Student: The target is a bacterial N-acylglucosamine-6-phosphate 2-epimerase.

Target sequence: MKNQEKVEKLRGGLIVSCQALEDEPLHSPFIMSKMALAARNGGAVGIRANTAVDIQAIKGEVDLPVIGIYKKNYGDCSVFITPTMQEVDEIVASGAEIVAMDGTGRIRPDGSVISVLFPEIRRKYPEQLFMADVATVEEALMAEQLGFDFVAPTLFGYTQETLGQKNCR

Starting minibinder: MTEEDLAAGAEVDLVSPGGARLHPVERVFPLGERPEDIYLVNLDIDAESDEELERALREAAELVRRAAEALRQ

This is the structural model for those sequences.
């Protein structure tokens, strides 16, 4: 299975996140692709990247699996990592091997919760790999039940429930 | 996945003289299979010129190598 091969490529390895937001000095698909190349040369097995243009630039530079997100702030919502189907669609279309998204139970900008949204996503993209960014064990267990392929505690310490706690020390 | 799993992982915080930094490690968990040691770090670069950026990128590759070796121990 192609997805099992993608999981195996990551086994025992280090994924390097290469991101610079619009207000950061190094915001550039070109620079992100060079950061990804440096990571690959150091032995990274995968790259995590934000937005379709960065993902496409990175995939053109390195032949590593890419974990794609789309950080989009809707202003009045605390869910901003790949928050709606629209952002999922764009990151899938970019060719990211894995799409990561907020996997918490918080209300998303479209008024939905992950337990309603993700079944729709899985029906639309039955072969796409998805990662849930979570903050708690309960969220990780829910993500497994919903059919996510990966979880990561990337939001530990960033949600109201986990503020002041440290993730992955 | 447990509370102990959320806190587990190697502390990796590596800084280079030329402005490259790797930030703390998180574990990534493939679901539906037995756990594997997969780690995620953030790479940041602080550079104000093309020359500084080129140096930082070379140093970033070394930081990634050191992190990967440290996590295998």
């Amino acid at each position: 299975m192609k997805n099992q091969e993608k999981v195996e490529k990551l086994r025992g390895g280090l994924i390097v996140s290469c991101q610079a937001l619009e207000d950061e000095p190094l915001h550039s698909p070109f620079i992100m692709s060079k950061m990804a190349l440096a990571a690959r040369n150091g032995g990274a097995v995968g790259i995590r990247a934000n937005t379709a243009v960065d993902i496409q630039a990175i995939k053109g530079e390195v032949d590593l699996p890419v974990i794609g997100i789309y950080k989009k702030n809707y202003g009045d919502c605390s869910v901003f990592i790949t928050p709606t189907m629209q952002e999922v669609d764009e990151i899938v279309a970019s060719g990211a091997e894995i799409v990561a998204m907020d996997g918490t139970g918080r209300i998303r900008p479209d008024g939905s919760v992950i337990s309603v949204l993700f079944p729709e996503i899985r029906r639309k993209y039955p072969e796409q790999l998805f990662m849930a960014d979570v903050a708690t064990v309960e969220e990780a267990l829910m993500a497994e039940q919903l059919g996510f392929d990966f979880v990561a505690p990337t939001l530990f310490g960033y949600t109201q429930e986990t503020l002041g706690q440290k993730n992955c020390r | 996945m447990t509370e102990e799993d959320l806190a587990a992982g190697a502390e990796v915080d590596l800084v280079s003289p030329g402005g490259a930094r790797l930030h703390p490690v998180e574990r990534v968990f493939p679901l539906g299979e037995r756990p594997e040691d997969i780690y995620l770090v953030n790479l940041d670069i602080d550079a104000e010129s093309d020359e500084e950026l080129e140096r930082a990128l070379r140093e970033a590759a070394e930081l990634v190598r050191r992190a990967a070796e440290a996590l295998r121990q």

Tutor: Every structure and every effect on binding we discuss comes from computation, not from an experiment.

Student: Binder A7 only grazes target C168 and R169. Is A to L at position 7 predicted to enhance binding?

Tutor: No, predicted binding is essentially unaltered. The leucine rests against target F156, while binder E26 loses its hydrogen bond to the backbone of target T154, so gain and loss may cancel. The starting design remains our template, the best so far, on which each mutation is made.

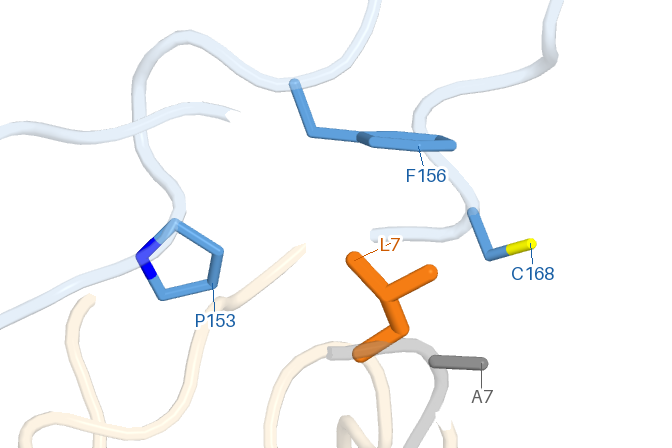
A to L at position 7, with the old side chain in gray, the new one in orange, and target P153, F156 and C168 in blue. Throughout, dashed lines are the polar contacts of just the one model drawn; the description keeps to bonds found in a majority of the models.

Student: Binder V28, on a strand, sits against target F150. Does V to I at position 28 reduce the predicted affinity?

Tutor: No, it leaves it about as is. Isoleucine keeps target F150 and also reaches M131. There seems to be room for an extra methyl group but little reward, so valine stays.

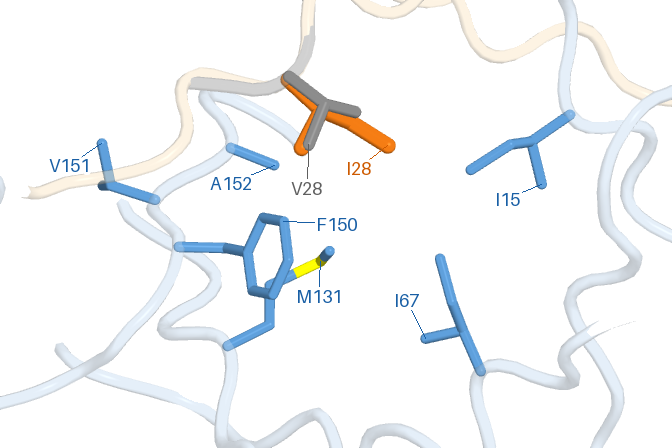
V to I at position 28, with target residues including M131 and F150.

Student: Binder P30 also lies against target F150. My colleague thinks P to S at position 30 gives poorer predicted binding. Is that true?

Tutor: No, computed binding is comparable. Serine still meets target F150, suggesting that this contact does not need the proline ring. The template is unchanged.

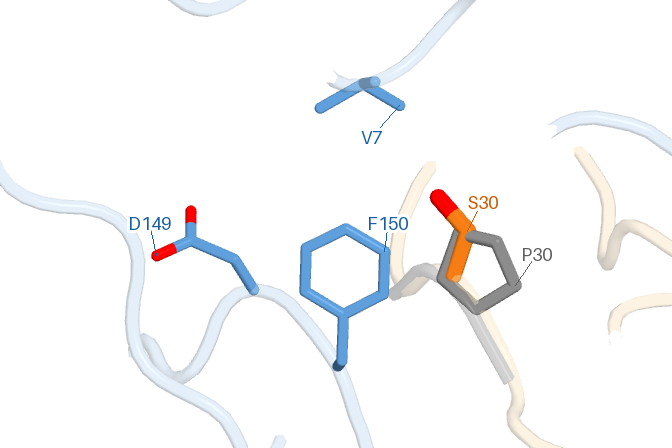
P to S at position 30, near target V7, D149 and F150.

Student: Binder R27 just brushes target V151, A152 and P153. Could R to K at position 27 weaken the interaction?

Tutor: Unlikely; it is expected to stay similar. Lysine keeps the positive charge and the same faint contacts. Binder E26 loses its hydrogen bond to target T154, and binder E36 its salt bridge to target R11, apparently at little cost. We keep arginine.

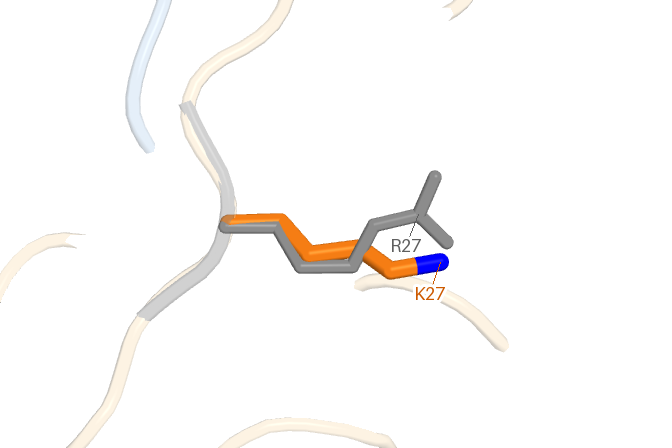
R to K at position 27, with no target residue near enough to draw.

Student: Binder L40, on a strand, contacts target I15 and R48. Does L to V at position 40 weaken or strengthen the association?

Tutor: It does neither in the predictions. The shorter valine keeps target I15 but loses R48. Binder E26 gains a hydrogen bond to target T154 and binder V28 reaches target M131, which may compensate. Leucine stays.

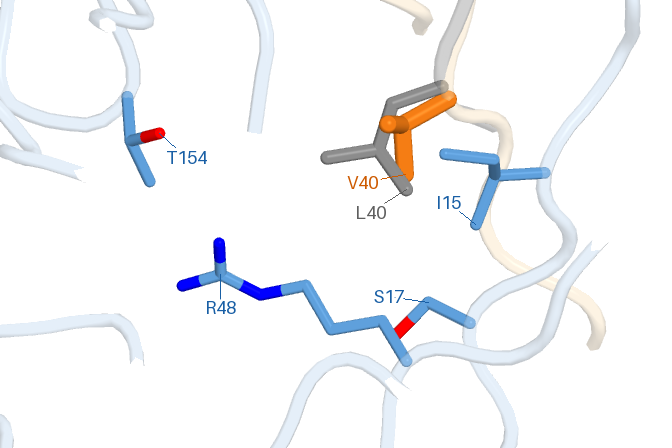
L to V at position 40, beside target I15, S17, R48 and T154.

Student: Binder F29 leans on target V151, and their backbones share a hydrogen bond. Would F to N at position 29 help or hurt?

Tutor: Neither, really, as modelled. Asparagine loses the packing but keeps the backbone bond, which may matter more. The binder's N-terminal end gives up contacts with target T136, V137 and A140, while binder V28 gains target M131 and binder L71 gains target G13 and L14. The template stands.

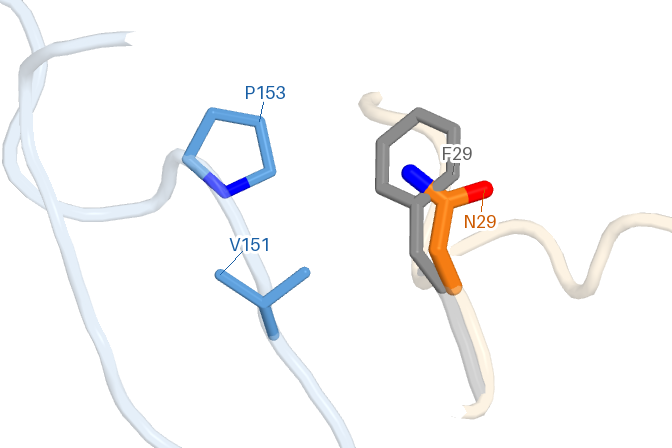
F to N at position 29, next to target V151 and P153.

Student: Binder L43 nestles against target V16 and M35, and its backbone pairs with that of target S17. Does L to R at position 43 enhance predicted binding?

Tutor: No, it greatly reduces predicted binding, and leucine stays. No reliable arrangement of the complex emerges, so there are no new contacts to describe. A long, charged side chain probably cannot settle into this hydrophobic patch.

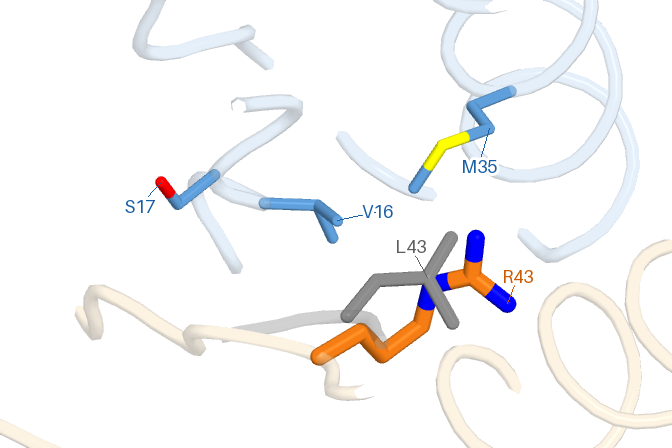
L to R at position 43, with target V16, S17 and M35.

Student: Binder E3, in the first helix, touches target V137 and sits near the like charge of target E138. Does E to L at position 3 reduce affinity?

Tutor: No, predicted affinity stays about the same. Leucine finds no lasting contact, and binder M1 and L6 also lose packing, while binder V28 and L71 gain target M131 and L14, respectively. Any relief from charge repulsion may be offset by that looser end. Glutamate stays.

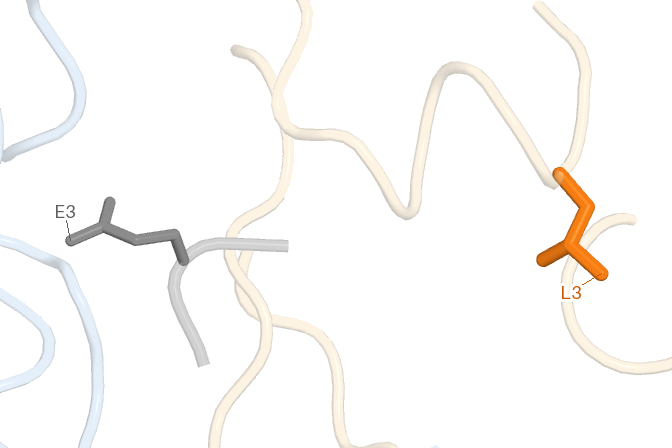
E to L at position 3, with the old binder overlaid on the new pose and no target residue near enough to draw.

Student: Binder G9, in a loop, has no consistent target contact. Is my colleague right to expect poorer binding from G to K at position 9?

Tutor: No, predicted binding is comparable. Lysine only skims target K166 and N167, probably too lightly to matter, and the template keeps glycine.

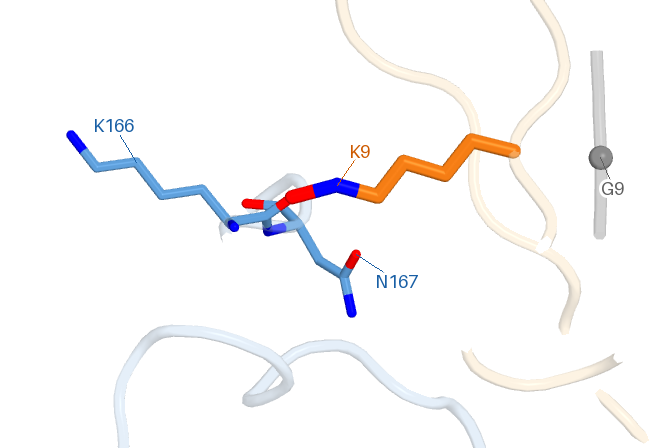
G to K at position 9, near target K166 and N167.

Student: Back to binder L40, against target I15 and R48. Could L to F at position 40 weaken the interaction?

Tutor: Yes, it is predicted to weaken it, so leucine stays. The ring keeps both contacts and adds target M131, A152 and T154. Binder E26 loses its hydrogen bond, but that also happens in neutral designs. Since valine is tolerated here, phenylalanine may simply be too bulky: touching more residues need not mean fitting better.

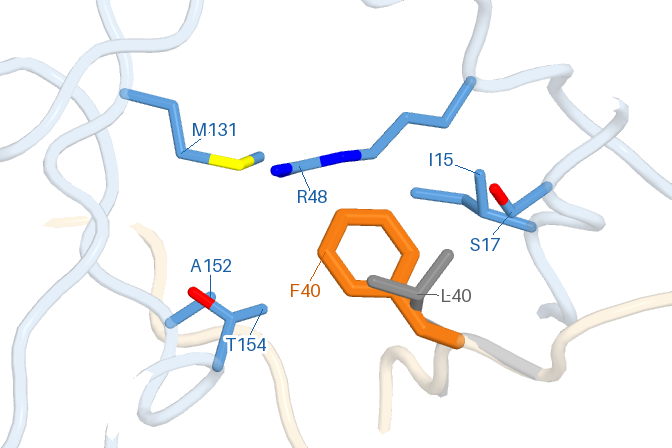
L to F at position 40, among target I15, R48, M131, A152 and T154.

Student: Binder A47, in a loop, is in glancing contact with target L26. Does A to M at position 47 weaken or strengthen the association?

Tutor: It weakens the computed association sharply. Methionine still hardly reaches target L26, and binder V64 loses target A44. These contacts don't explain so large a drop; perhaps the loop needs a small residue to hold its shape. We keep alanine.

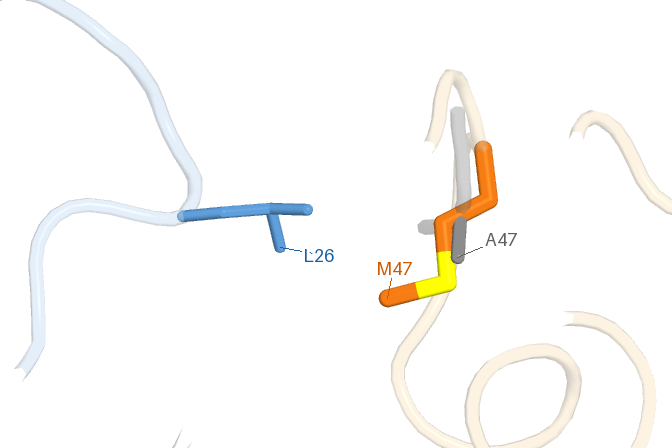
A to M at position 47, beside target L26.

Student: Binder A68, in the second helix, lightly touches target L14. Would A to Y at position 68 help or hurt?

Tutor: Neither, really, by prediction. Tyrosine lies against target G13 and L14 and hydrogen-bonds to the backbone of target G12. That bond may only replace one with water. The template is unchanged.

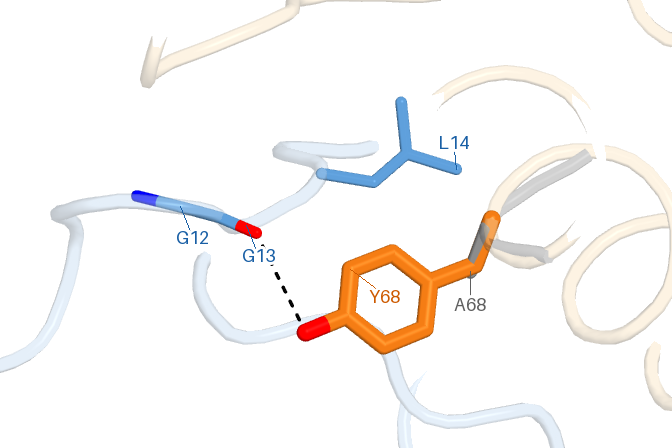
A to Y at position 68, with target G12, G13 and L14.

Student: Its neighbor, binder A67, also just grazes target L14. Does A to L at position 67 enhance predicted binding?

Tutor: Yes, it enhances predicted binding, and this design becomes the template. Leucine now packs against target L14, likely burying hydrophobic surface that alanine cannot cover. The gain comes even though binder E3 and L6 lose target V137, and binder E26 loses its hydrogen bond to target T154.

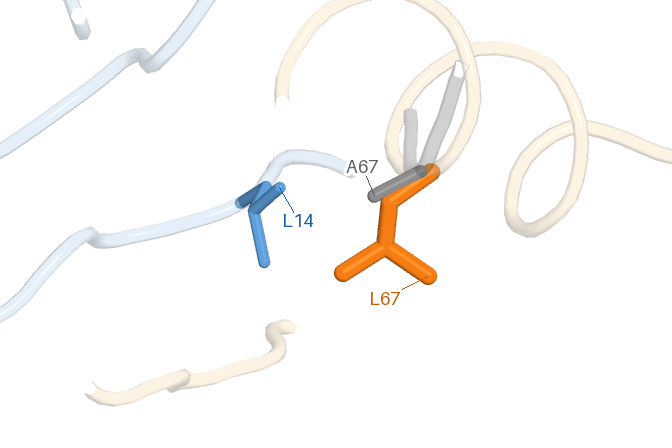
A to L at position 67, next to target L14.

Student: Binder R34, in a loop, makes no stable contact with the target. Does R to H at position 34 reduce affinity?

Tutor: No, it leaves the modelled affinity about where it is. Histidine meets target V7 and hydrogen-bonds to target R11, and the contacts don't explain why that earns nothing. The template keeps arginine.

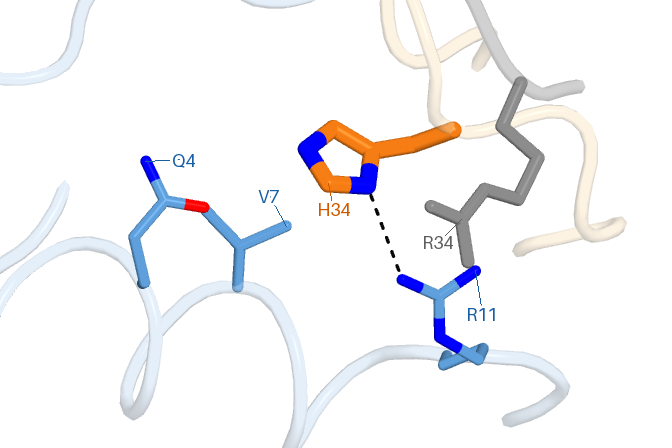
R to H at position 34, near target Q4, V7 and R11.

Student: In the template, binder E26 sits on a strand against target P153 and T154. My colleague expects E to T at position 26 to bind more poorly. What is your opinion?

Tutor: It is predicted to bind more strongly, and the template now carries T26 along with L67. Threonine only brushes those two target residues, while binder M1 and E3 gain contact with target V137. Its β-branched side chain suits a strand and may help the N-terminal end settle, though its own contacts don't account for the gain.

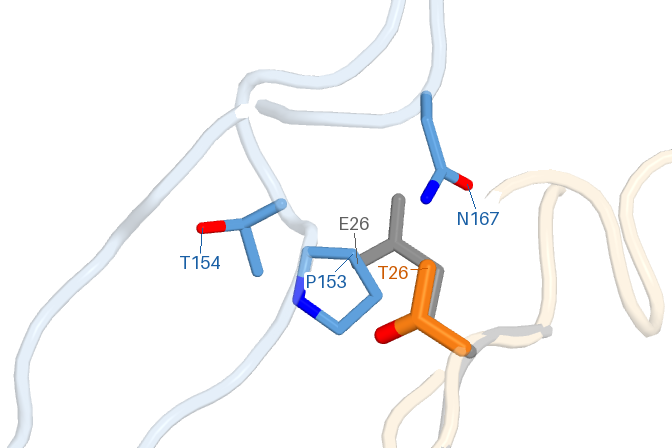
E to T at position 26, with target P153, T154 and N167.

Student: Binder Y39 forms backbone hydrogen bonds with target G13 and I15. Could Y to M at position 39 weaken the interaction?

Tutor: Yes, a weaker interaction is predicted. Methionine keeps those bonds and contacts target L14, while binder A68 loses its packing there. Binder L6 also gains target P153, and binder N42 a hydrogen bond to target S17, so the contacts offer no clear explanation. The ring may support the binder's own fold. Tyrosine stays.

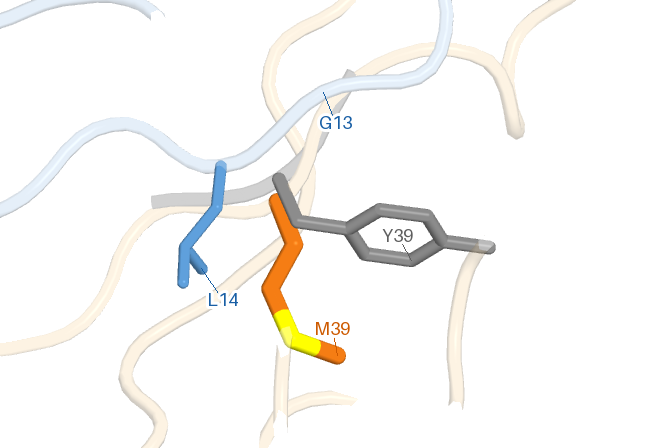
Y to M at position 39, beside target G13 and L14.

Student: Binder L71, late in the second helix, scarcely meets target L14. Does L to E at position 71 weaken or strengthen the association?

Tutor: It weakens the predicted association, so leucine stays. Glutamate makes the same faint contact, and binder L6 gains target P153, neither of which explains the loss. A charge may be unwelcome beside the hydrophobic cluster around target L14.

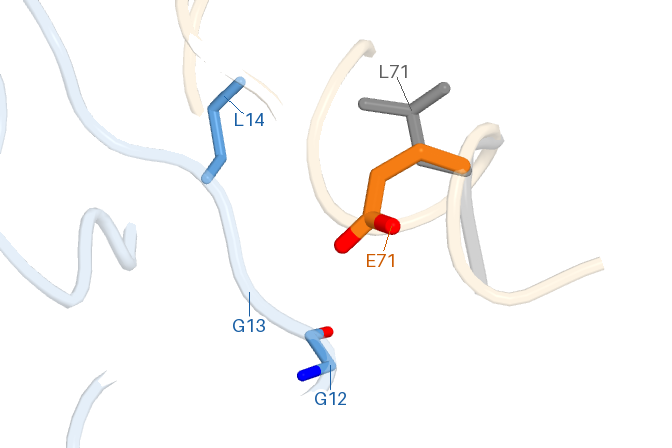
L to E at position 71, near target G12, G13 and L14.

Student: In the current template, binder A68 rests against target L14. Would A to S at position 68 help or hurt?

Tutor: Neither, really, in the computed complex. Serine only skims target L14, G42 and G43, while binder V64 gains target A44. With tyrosine also neutral on an earlier template, this position seems permissive. Alanine stays.

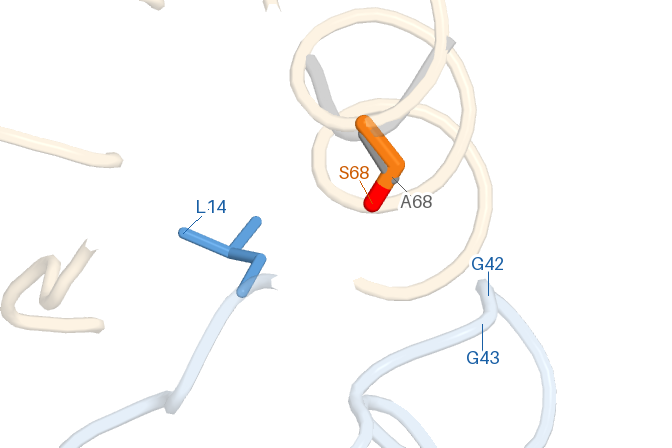
A to S at position 68, with target L14, G42 and G43.

Student: Which design is best overall?

Tutor: The one carrying A to L at position 67 and E to T at position 26. Its predicted binding is far better than the starting design's, and its interface is modelled with confidence.

Final sequence: MTEEDLAAGAEVDLVSPGGARLHPVTRVFPLGERPEDIYLVNLDIDAESDEELERALREAAELVRRLAEALRQ

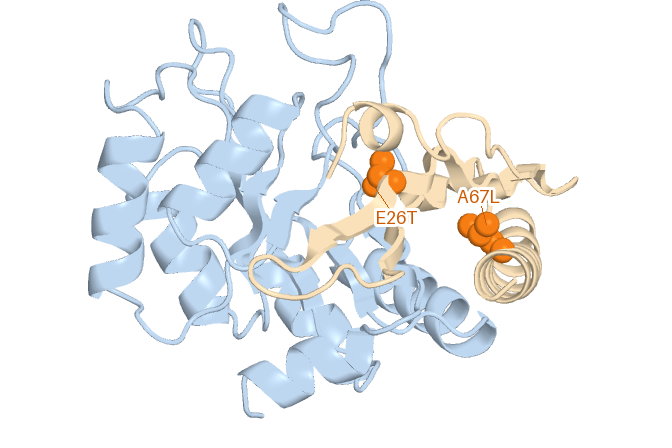
The final complex, with the target in pale blue, the binder in pale orange, and the side chains of binder T26 and L67 as orange spheres.

Student: So what does this target want from a binder?

Tutor: The predictions favor backbone pairing surrounded by hydrophobic packing. Binder D37, Y39, V41 and L43 hydrogen-bond along the target stretch from G12 to S17, while binder F29 and L31 pair with target V151 and D149. The binder's second helix lays L53, L57, A61 and V64 over the target helix spanning I31 to G42, though these mutations don't test that face.

Among binder side chains, the predictions favor leucine at 43 for target V16 and M35, leucine at 67 for target L14, and a modest aliphatic residue at 40 for target I15. They prefer threonine to glutamate at 26, and favor keeping Y39, A47 and L71. Binder positions 3, 7, 9, 27 to 30, 34 and 68 tolerate the mutations tried.

They argue most strongly against arginine at 43 and methionine at 47, and also against phenylalanine at 40, methionine at 39 and glutamate at 71. The likely lesson is to keep charge away from the hydrophobic patches and to add bulk only where there is room for it.